Side-chain replacements in a nanobody directed at 30S ribosomal protein S8

The target was 30S ribosomal protein S8, with the sequence: MRHDILADVLSSLRNADHVGKKETITPASKLAKEILIILQKNEYIGNFELVENRKGNMFKIELFGKINKCGVIKPRFSVKADGYERFERRFLPSSGVGMLIVSTSKGILPFTEAKKLNIGGKLLAFIY

The starting binder was a nanobody (VHH), with the sequence: QVQLVETGGGLVQTGGSLRLSCKASGRTDLILRMGWFRQAPGKERDFVAKILTFAPRTTYADSVKGRFTISRDNASNMVYLLMNNLKPEDTAVYYCAAMRSVSLRSRNPEAWSYWGQGTQVTVSS

Computed backbone of the complex, before any changes:
């Protein structure tokens, strides 16, 4: 079994939000902050801030109880610009609900933005 | 602790341009957002523009949208405010600010942790 920081971040978000916590603290990383911006923009989380502890920088993340489920996608499936729909059906509960997060040549984006730009990428995570 | 130093203010005629600069030093690794506020005499400190330090995401007050541009240079820890088509109502002390959060209330001055001393911009008729 392999751990990564994104999996830890998303697991902490899901677990803390599920039990009604108002905030959670996760490891900070470059990838994590780009994903947190997307989650905030889509109203899954509130404010987040860098805090310092003995083991490095962490994120303190405000929670709203809006996360039903989230997780990393493993393996990071490659997807063409016209191939998002099969993964939408696989990981999301219905069309138009939730989002896939994709690493693309234009940066990390929700899959709906990647589709509008007609670009593919590698799937990172889902959330609904 | 973060220190912010603004430069570039001055006197300019209506329709003119200025570029403000803000140099960040100290624990800049903790800063997630930088921005500009301004304060005219007798008024509260008002939001002007903000930018994330790790992505090219910018937001502007409606009164400056289309005329002002915020940008940053990662290599130098500099944030700039290019002000075009200046009007007398833009006259104010301009403050650089920084925060270690991405806050939904970031238009509110009270959400920001670090402030420069300000630079005067005066736009004459």
């Amino acid at each position: 079994m392999r751990h990564d920081i994104l999996a830890d971040v998303l697991s902490s978000l899901r677990n803390a939000d599920h039990v009604g916590k108002k905030e959670t603290i996760t490891p900070a990383s470059k990838l994590a902050k780009e994903i947190l911006i997307i989650l905030q923009k889509n109203e899954y989380i509130g404010n987040f801030e860098l805090v310092e502890n003995r083991k490095g920088n962490m994120f303190k993340i405000e929670l709203f109880g809006k996360i039903n489920k989230c997780g990393v996608i493993k393996p990071r499936f490659s997807v063409k610009a016209d191939g998002y729909e099969r993964f939408e059906r696989r990981f999301l509960p219905s069309s138009g609900v939730g989002m896939l997060i994709v690493s693309t040549s234009k940066g990390i984006l929700p899959f709906t933005e990647a589709k509008k730009l007609n670009i593919g990428g590698k799937l990172l995570a889902f959330i609904y | 602790q973060v220190q912010l130093v603004e430069t570039g203010g001055g006197l300019v005629q209506t329709g003119g341009s200025l570029r403000l600069s803000c140099k960040a030093s100290g624990r800049t690794d903790l800063i997630l957002r930088m921005g500009w506020f301004r304060q005219a005499p007798g008024k509260e400190r008002d939001f002007v523009a903000k930018i994330l330090t790790f992505a090219p995401r910018t937001t502007y007050a409606d009164s400056v949208k289309g005329r002002f541009t915020i940008s940053r240079d990662n290599a130098s820890n500099m944030v700039y405010l290019l002000m075009n088509n200046l009007k007398p109502e833009d006259t104010a002390v301009y403050y650089c600010a920084a925060m270690r959060s991405v806050s939904l209330r970031s238009r509110n001055p009270e959400a920001w942790s670090y402030w420069g001393q300000g630079t005067q911009v005066t736009v004459s008729s």

The site comprised target residues Lys33, Glu34, Ile37 and Gln40 on a helix, Gly46 to Leu50, Glu52, Asn57 and Phe59 in strands, and Phe64 in a loop. The binder's CDR2 faced the helix, CDR3 paired its backbone with target Phe48 and Leu50, and CDR1 reached Phe48, Leu50 and Glu52. Numbering is sequential along each chain and follows no antibody scheme.

All structures and outcomes described here were computed, and none was measured. Each candidate was built from and compared with the best design so far, called the reference.

1. The replacement I31V shortened a CDR1 residue that had no stable contact with the target. With the binder carrying I31V, the complex was predicted to be about as stable as before, and the starting design remained the reference. Val31 also made no lasting contact, so the lost methyl group probably mattered little.

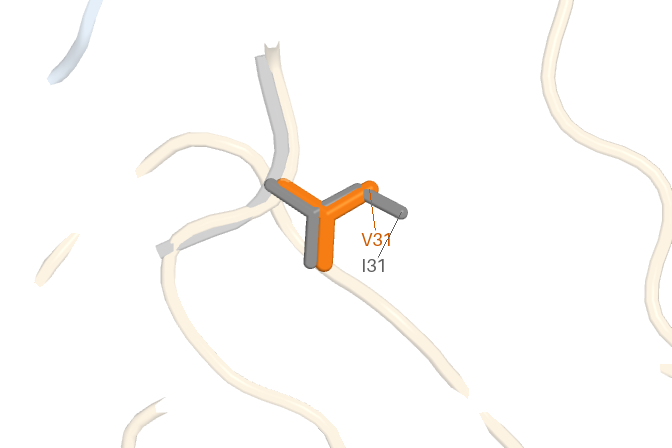
Close-up of I31V, with the old side chain gray and the new one orange; target residues, blue in close-ups, are too distant to appear here. Each close-up shows one of several predicted models, with close polar atoms joined by dashes; the discussion ignores those that don't recur across predictions.

2. In CDR2, A55L enlarged an alanine that had no persistent partner on the target. For this variant the predicted affinity improved, and it became the reference. Leu55 rested against target Glu34, suggesting that the longer side chain reached the aliphatic part of the glutamate across a gap that alanine could not span.

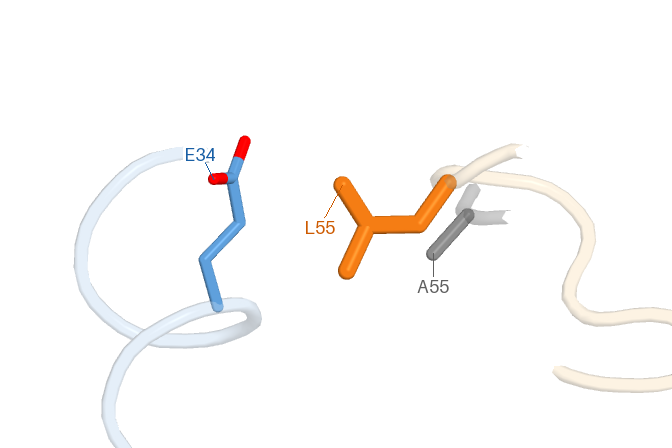
The A55L replacement beside target Glu34.

3. This candidate combined I31V with M99I and S103N in CDR3. Of the old residues, only Ser103 reached the target, grazing Gln40 and Asn47. With these changes made, binding was expected to be comparable, and none was retained. Asn103 lay against target Asn47, while Val31 and Ile99 formed no stable contacts. The closer fit at 103 was apparently either of little value or offset by the other replacements.

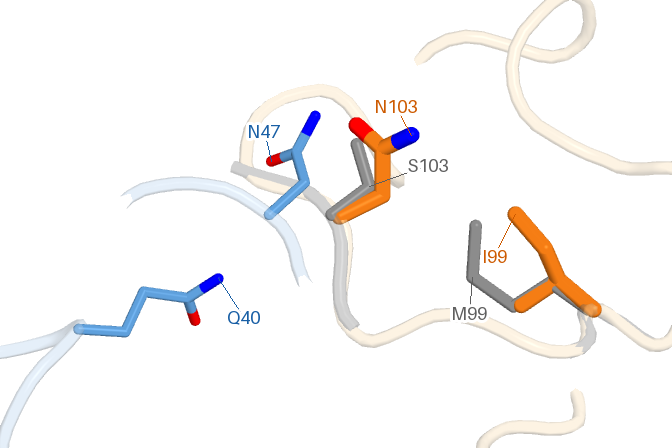
S103N and M99I, shown with target Gln40 and Asn47.

4. S103N was next joined by R105N and A111V, all in CDR3. Ser103 lightly touched target Gln40 and Asn47, whereas Arg105 and Ala111 had no regular partners. The computed verdict on binding was favorable, and all three replacements entered the reference. Asn103 again met target Asn47, and neither Asn105 nor Val111 engaged the target. Because the same contact had brought no net gain in candidate 3, it does not explain the result by itself, and no single replacement can be credited.

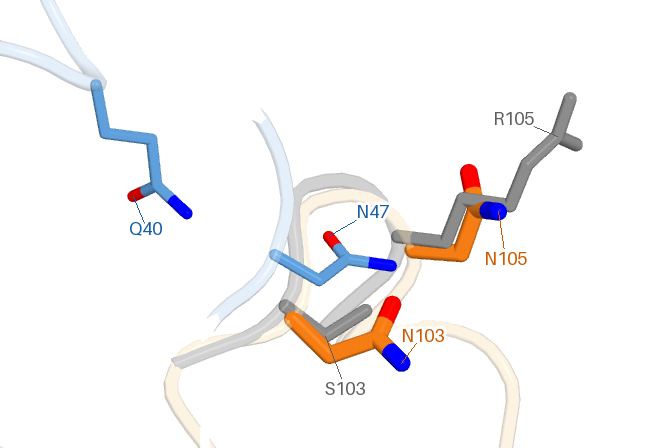
S103N and R105N, shown with target Gln40 and Asn47.

5. R100Y altered a CDR3 arginine that hydrogen-bonded to the backbone of target Leu50 through both its main chain and its side chain. Once the binder acquired R100Y, the modelled complex was about as stable as before, and the reference stood. Tyr100 kept only the main-chain bond, while binder Leu32 gained contact with target Glu49. The arginine's side-chain bond therefore seemed dispensable.

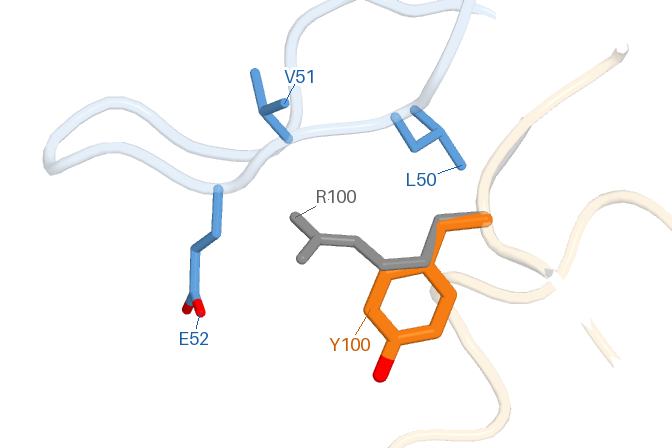
R100Y alongside target Leu50, Val51 and Glu52.

6. R27Y and L30I in CDR1 were combined with V102E in CDR3. Arg27 had formed a salt bridge with target Glu52, which Leu30 also touched. Val102 had sat against target Ile37 and Phe48, its backbone hydrogen-bonded to Gln40 and Phe48. Predicted affinity declined sharply for this variant, which was discarded. No reliable bound structure emerged. Losing a salt bridge while placing a charge on a hydrophobic patch is a plausible cause, although the effects could not be separated.

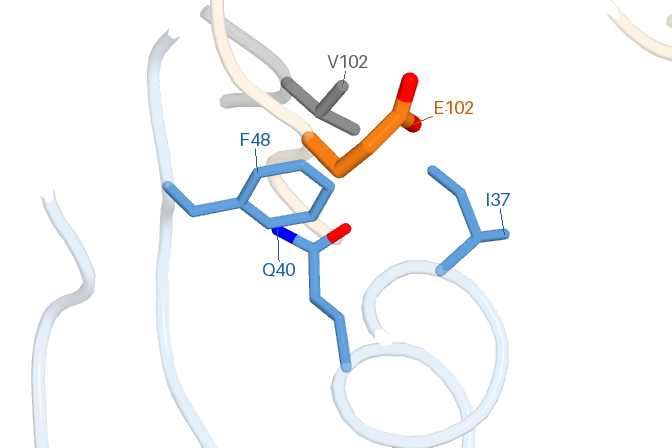
V102E with target Ile37, Gln40 and Phe48.

7. R100S put a small polar residue in place of the arginine bonded to the backbone of target Leu50. With R100S made, binding was expected to be comparable, and Arg100 was kept. Ser100 preserved the main-chain pairing and hydrogen-bonded to target Glu49, and binder Leu30 came against target Leu50. That both serine and tyrosine were tolerated suggested that this position acted mainly through its backbone.

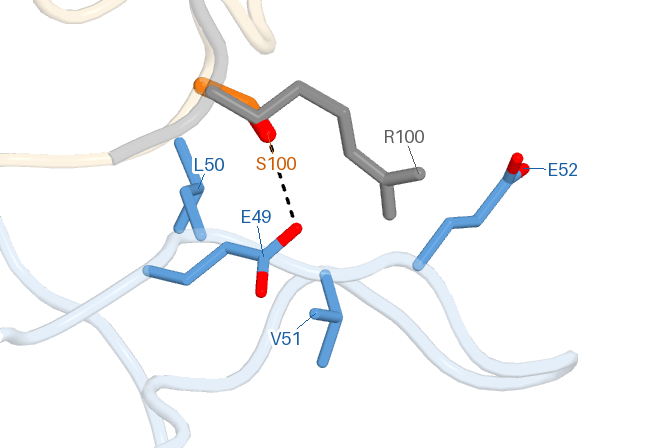
R100S alongside target Glu49, Leu50, Val51 and Glu52.

8. L55P exchanged the CDR2 leucine resting on target Glu34 for proline. Here the predicted verdict on binding was unfavorable, and Leu55 stayed. Pro55 only brushed target Glu34 and Ile37. Binder Phe54 left target Lys33 and Ile37 for Lys30, and binder Val102 also lost Ile37, while target Lys33 gained packing from binder Leu32 and a hydrogen bond from Thr53. Proline restricts the backbone and probably reshaped the loop, at the expense of hydrophobic contact with the helix.

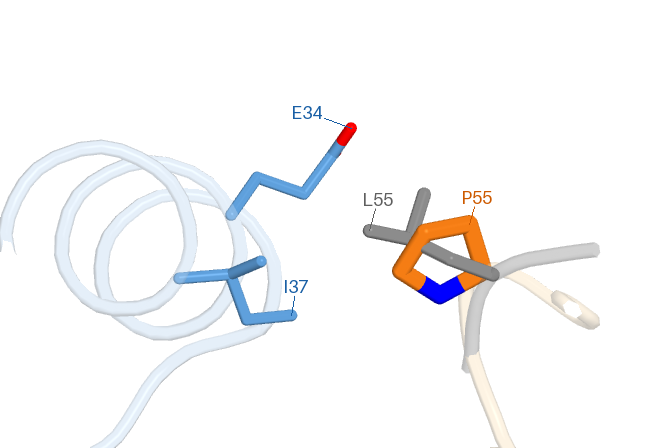
L55P beside target Glu34 and Ile37.

9. V102T substituted a hydroxyl for one methyl of the valine lying on target Ile37 and Phe48. With the binder carrying V102T, the complex was predicted to be less stable, and the replacement was dropped. Thr102 kept the valine's contacts and added hydrogen bonds to target Gln40 and the Phe48 backbone, while binder Leu32 reached target Glu49. The added bonds may not have repaid the cost of removing water from a hydroxyl in a largely nonpolar setting.

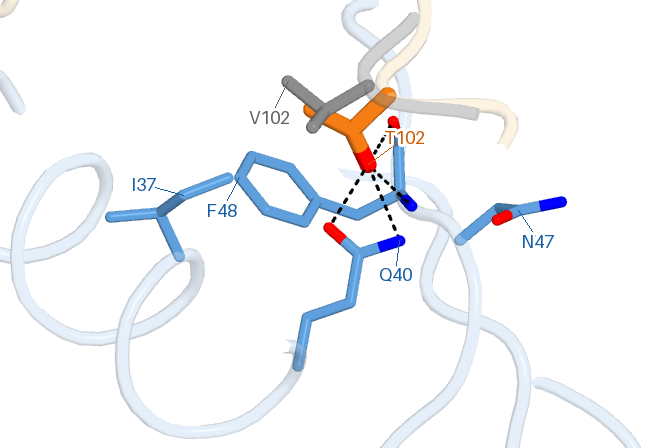
V102T among target Ile37, Gln40, Asn47 and Phe48.

10. R100K retained the positive charge but removed the guanidinium group of the arginine bonded to target Leu50. For this variant the computed affinity held steady, leaving the reference unchanged. Lys100 lost the side-chain bond and kept the main-chain one, again consistent with a backbone role.

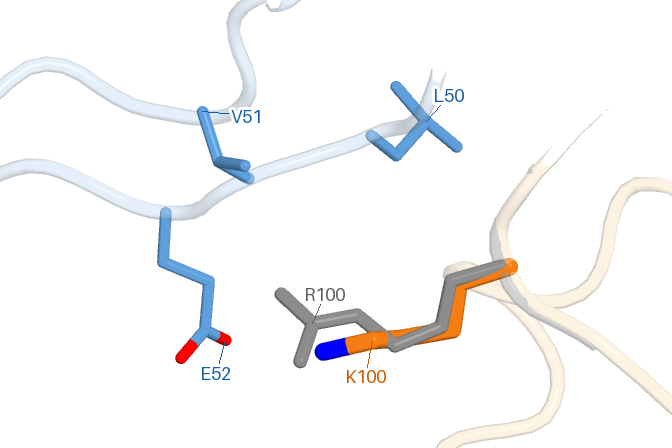
R100K alongside target Leu50, Val51 and Glu52.

11. D29A removed a CDR1 carboxylate from a residue in marginal contact with target Leu50 and Asn57. With this change made, binding was predicted to be similar, and Asp29 was retained. Ala29 still grazed Leu50, and binder Arg100 formed a salt bridge with target Glu49. Position 29 appeared peripheral, and the new ion pair brought no evident net benefit.

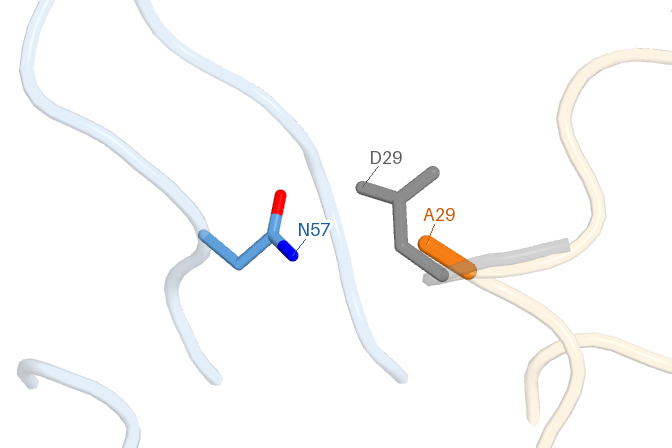
D29A near target Asn57.

12. This candidate carried R27Y, L30Y and L55I. Arg27 and Leu30 had engaged target Glu52, by salt bridge and packing respectively, and Leu55 had rested on Glu34. The modelled verdict on binding was strongly unfavorable, and the reference was kept. Tyr27 scarcely reached Glu52, Tyr30 lay against target Leu50 and Asn57 with a hydrogen bond to the latter, and Ile55 met Ile37 instead of Glu34. Binder Arg100 also lost its side-chain bond to Leu50. The missing salt bridge, shared with candidate 6, may have contributed, but R27Y was never examined alone.

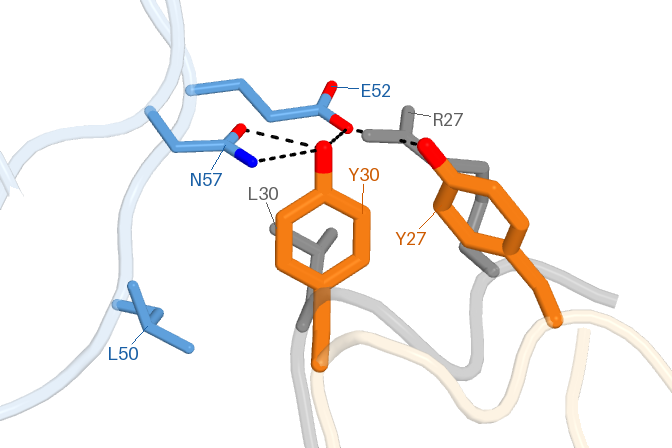
L30Y and R27Y with target Leu50, Glu52 and Asn57.

13. F54Y added a hydroxyl to the CDR2 ring that lay across target Lys33 and Ile37. Once the binder acquired F54Y, the complex was predicted to be far less stable, so Phe54 remained. The binder could not be placed on the target with confidence, leaving no contacts to interpret. The ring may occupy a space with neither room nor a bonding partner for a hydroxyl.

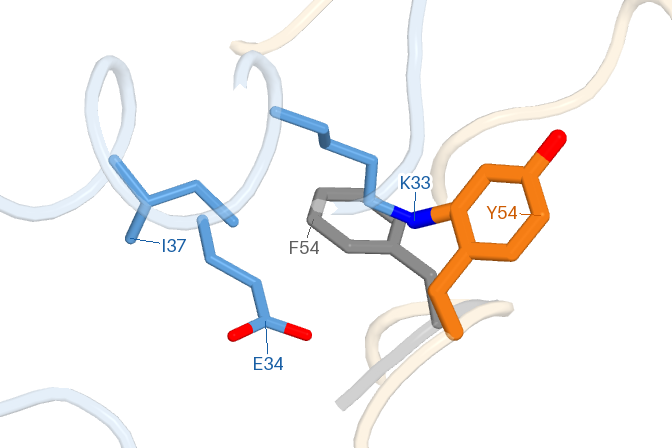
F54Y beside target Lys33, Glu34 and Ile37.

14. L52A in CDR2 accompanied V102I and the reversion N103S. Leu52 had contacted target Ile37, Val102 both Ile37 and Phe48, and Asn103 had met Asn47. Computed affinity fell steeply for this variant, which was not carried forward. Its bound arrangement was uncertain. Shrinking one side chain and enlarging another around target Ile37 may have spoiled the fit, though no replacement could be singled out.

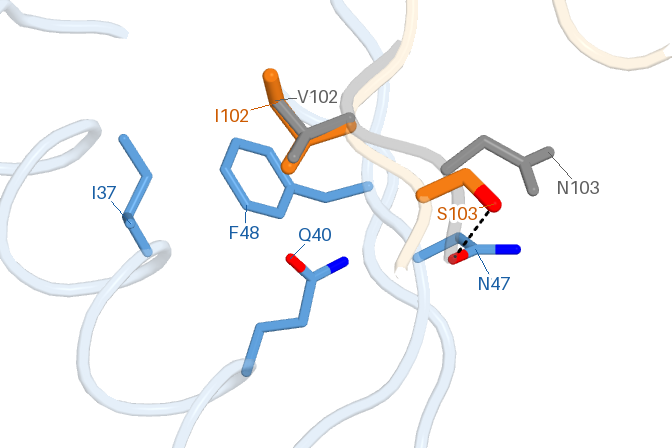
V102I and N103S among target Ile37, Gln40, Asn47 and Phe48.

15. L55E, V102F and N103A changed the residues that touched, in turn, target Glu34, the Ile37 and Phe48 patch, and Asn47. With all three made, binding was expected to be much poorer, and the reference stood. No dependable model of the complex was obtained. Repulsion between binder Glu55 and target Glu34, crowding by Phe102 and lost packing at 103 were all possible contributors.

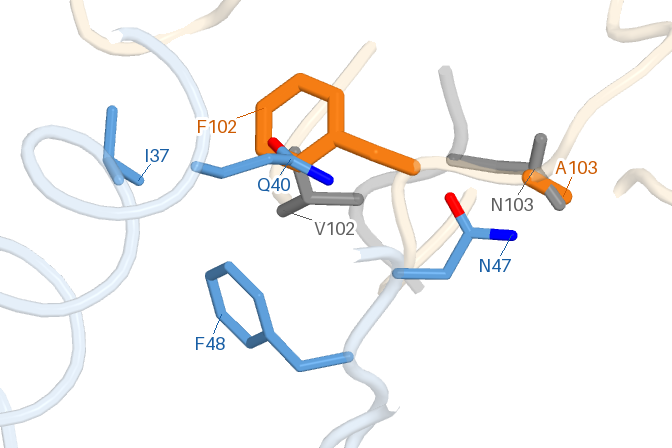
V102F and N103A among target Ile37, Gln40, Asn47 and Phe48.

16. V102E was then made alone, at the valine seated on target Ile37 and Phe48. The predicted verdict on binding was unfavorable, and Val102 was kept. Glu102 maintained the packing and backbone bonds, and binder Phe54 gained contact with target Glu34, so lost contacts did not explain the decline. As with threonine, partial burial of a polar group was the likely cost. The larger decline in candidate 6 suggested that its CDR1 replacements had done further harm.

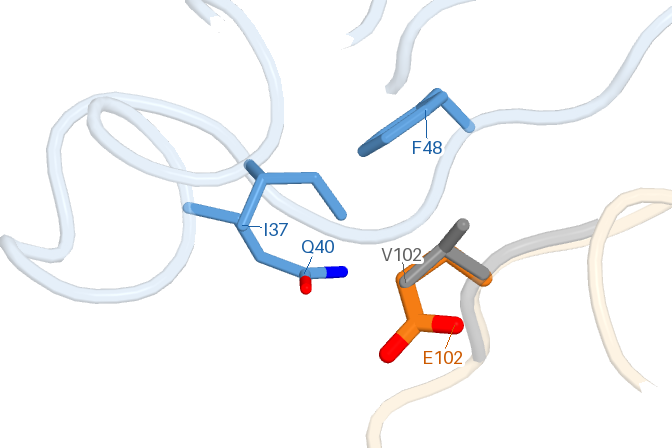
V102E beside target Ile37, Gln40 and Phe48.

17. R33L replaced a CDR1 arginine that had no sustained contact with the target. With the binder carrying R33L, the complex was predicted to be more stable, and this candidate became the reference. Leu33 made no sustained contact either, so direct contacts did not account for the gain. An indirect effect on the conformation or charge of the binding loops is possible.

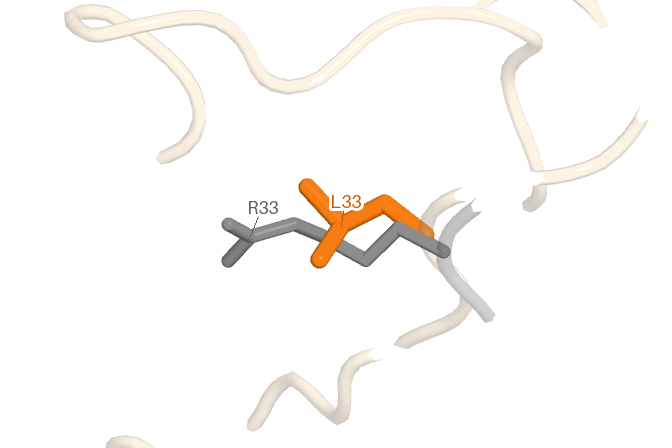
R33L in the binder, with no target residue near enough to be drawn.

Candidate 17 was the best design overall, carrying R33L, A55L, S103N, R105N and A111V. It was predicted to bind far better than the starting nanobody, and its interface was modelled with confidence.

Its sequence was: QVQLVETGGGLVQTGGSLRLSCKASGRTDLILLMGWFRQAPGKERDFVAKILTFLPRTTYADSVKGRFTISRDNASNMVYLLMNNLKPEDTAVYYCAAMRSVNLNSRNPEVWSYWGQGTQVTVSS

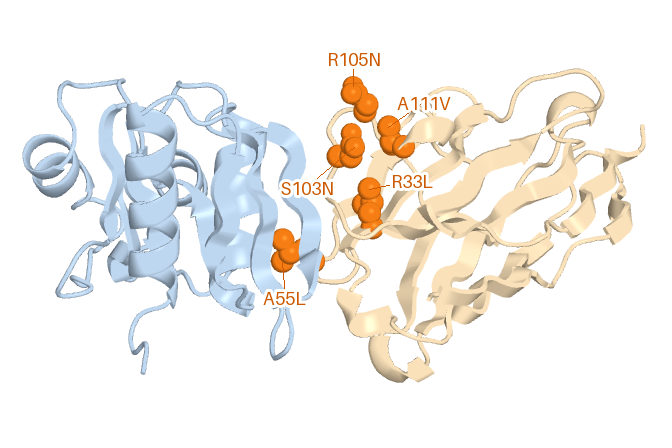
The whole final complex, with the target pale blue, the binder pale orange and the side chains that differ from the start as orange spheres.

Taken together, the predictions favor a binder that covers target Ile37 and Phe48 with closely fitting nonpolar side chains and pairs its CDR3 backbone with target Phe48 and Leu50. In CDR2 they favor Phe54 over tyrosine, and Leu55, which reaches target Glu34, over alanine or proline. In CDR3 they favor valine at 102, whereas position 100 accepts arginine, lysine, serine or tyrosine, all of which preserve the backbone pairing.

Binder Arg27, opposite target Glu52, and Leu52, on target Ile37, appear worth keeping, although that evidence comes only from combined replacements. Binder Leu32, Ser101 and Leu104 add packing but were never varied. The predictions also favor leucine at binder position 33, and Asn103, Asn105 and Val111 as a group, though among these only Asn103 contacts the target. They argue against polar or acidic side chains at 102, a hydroxyl on the ring at 54 and proline at 55, and less certainly against extra bulk at 102 or an acid facing target Glu34.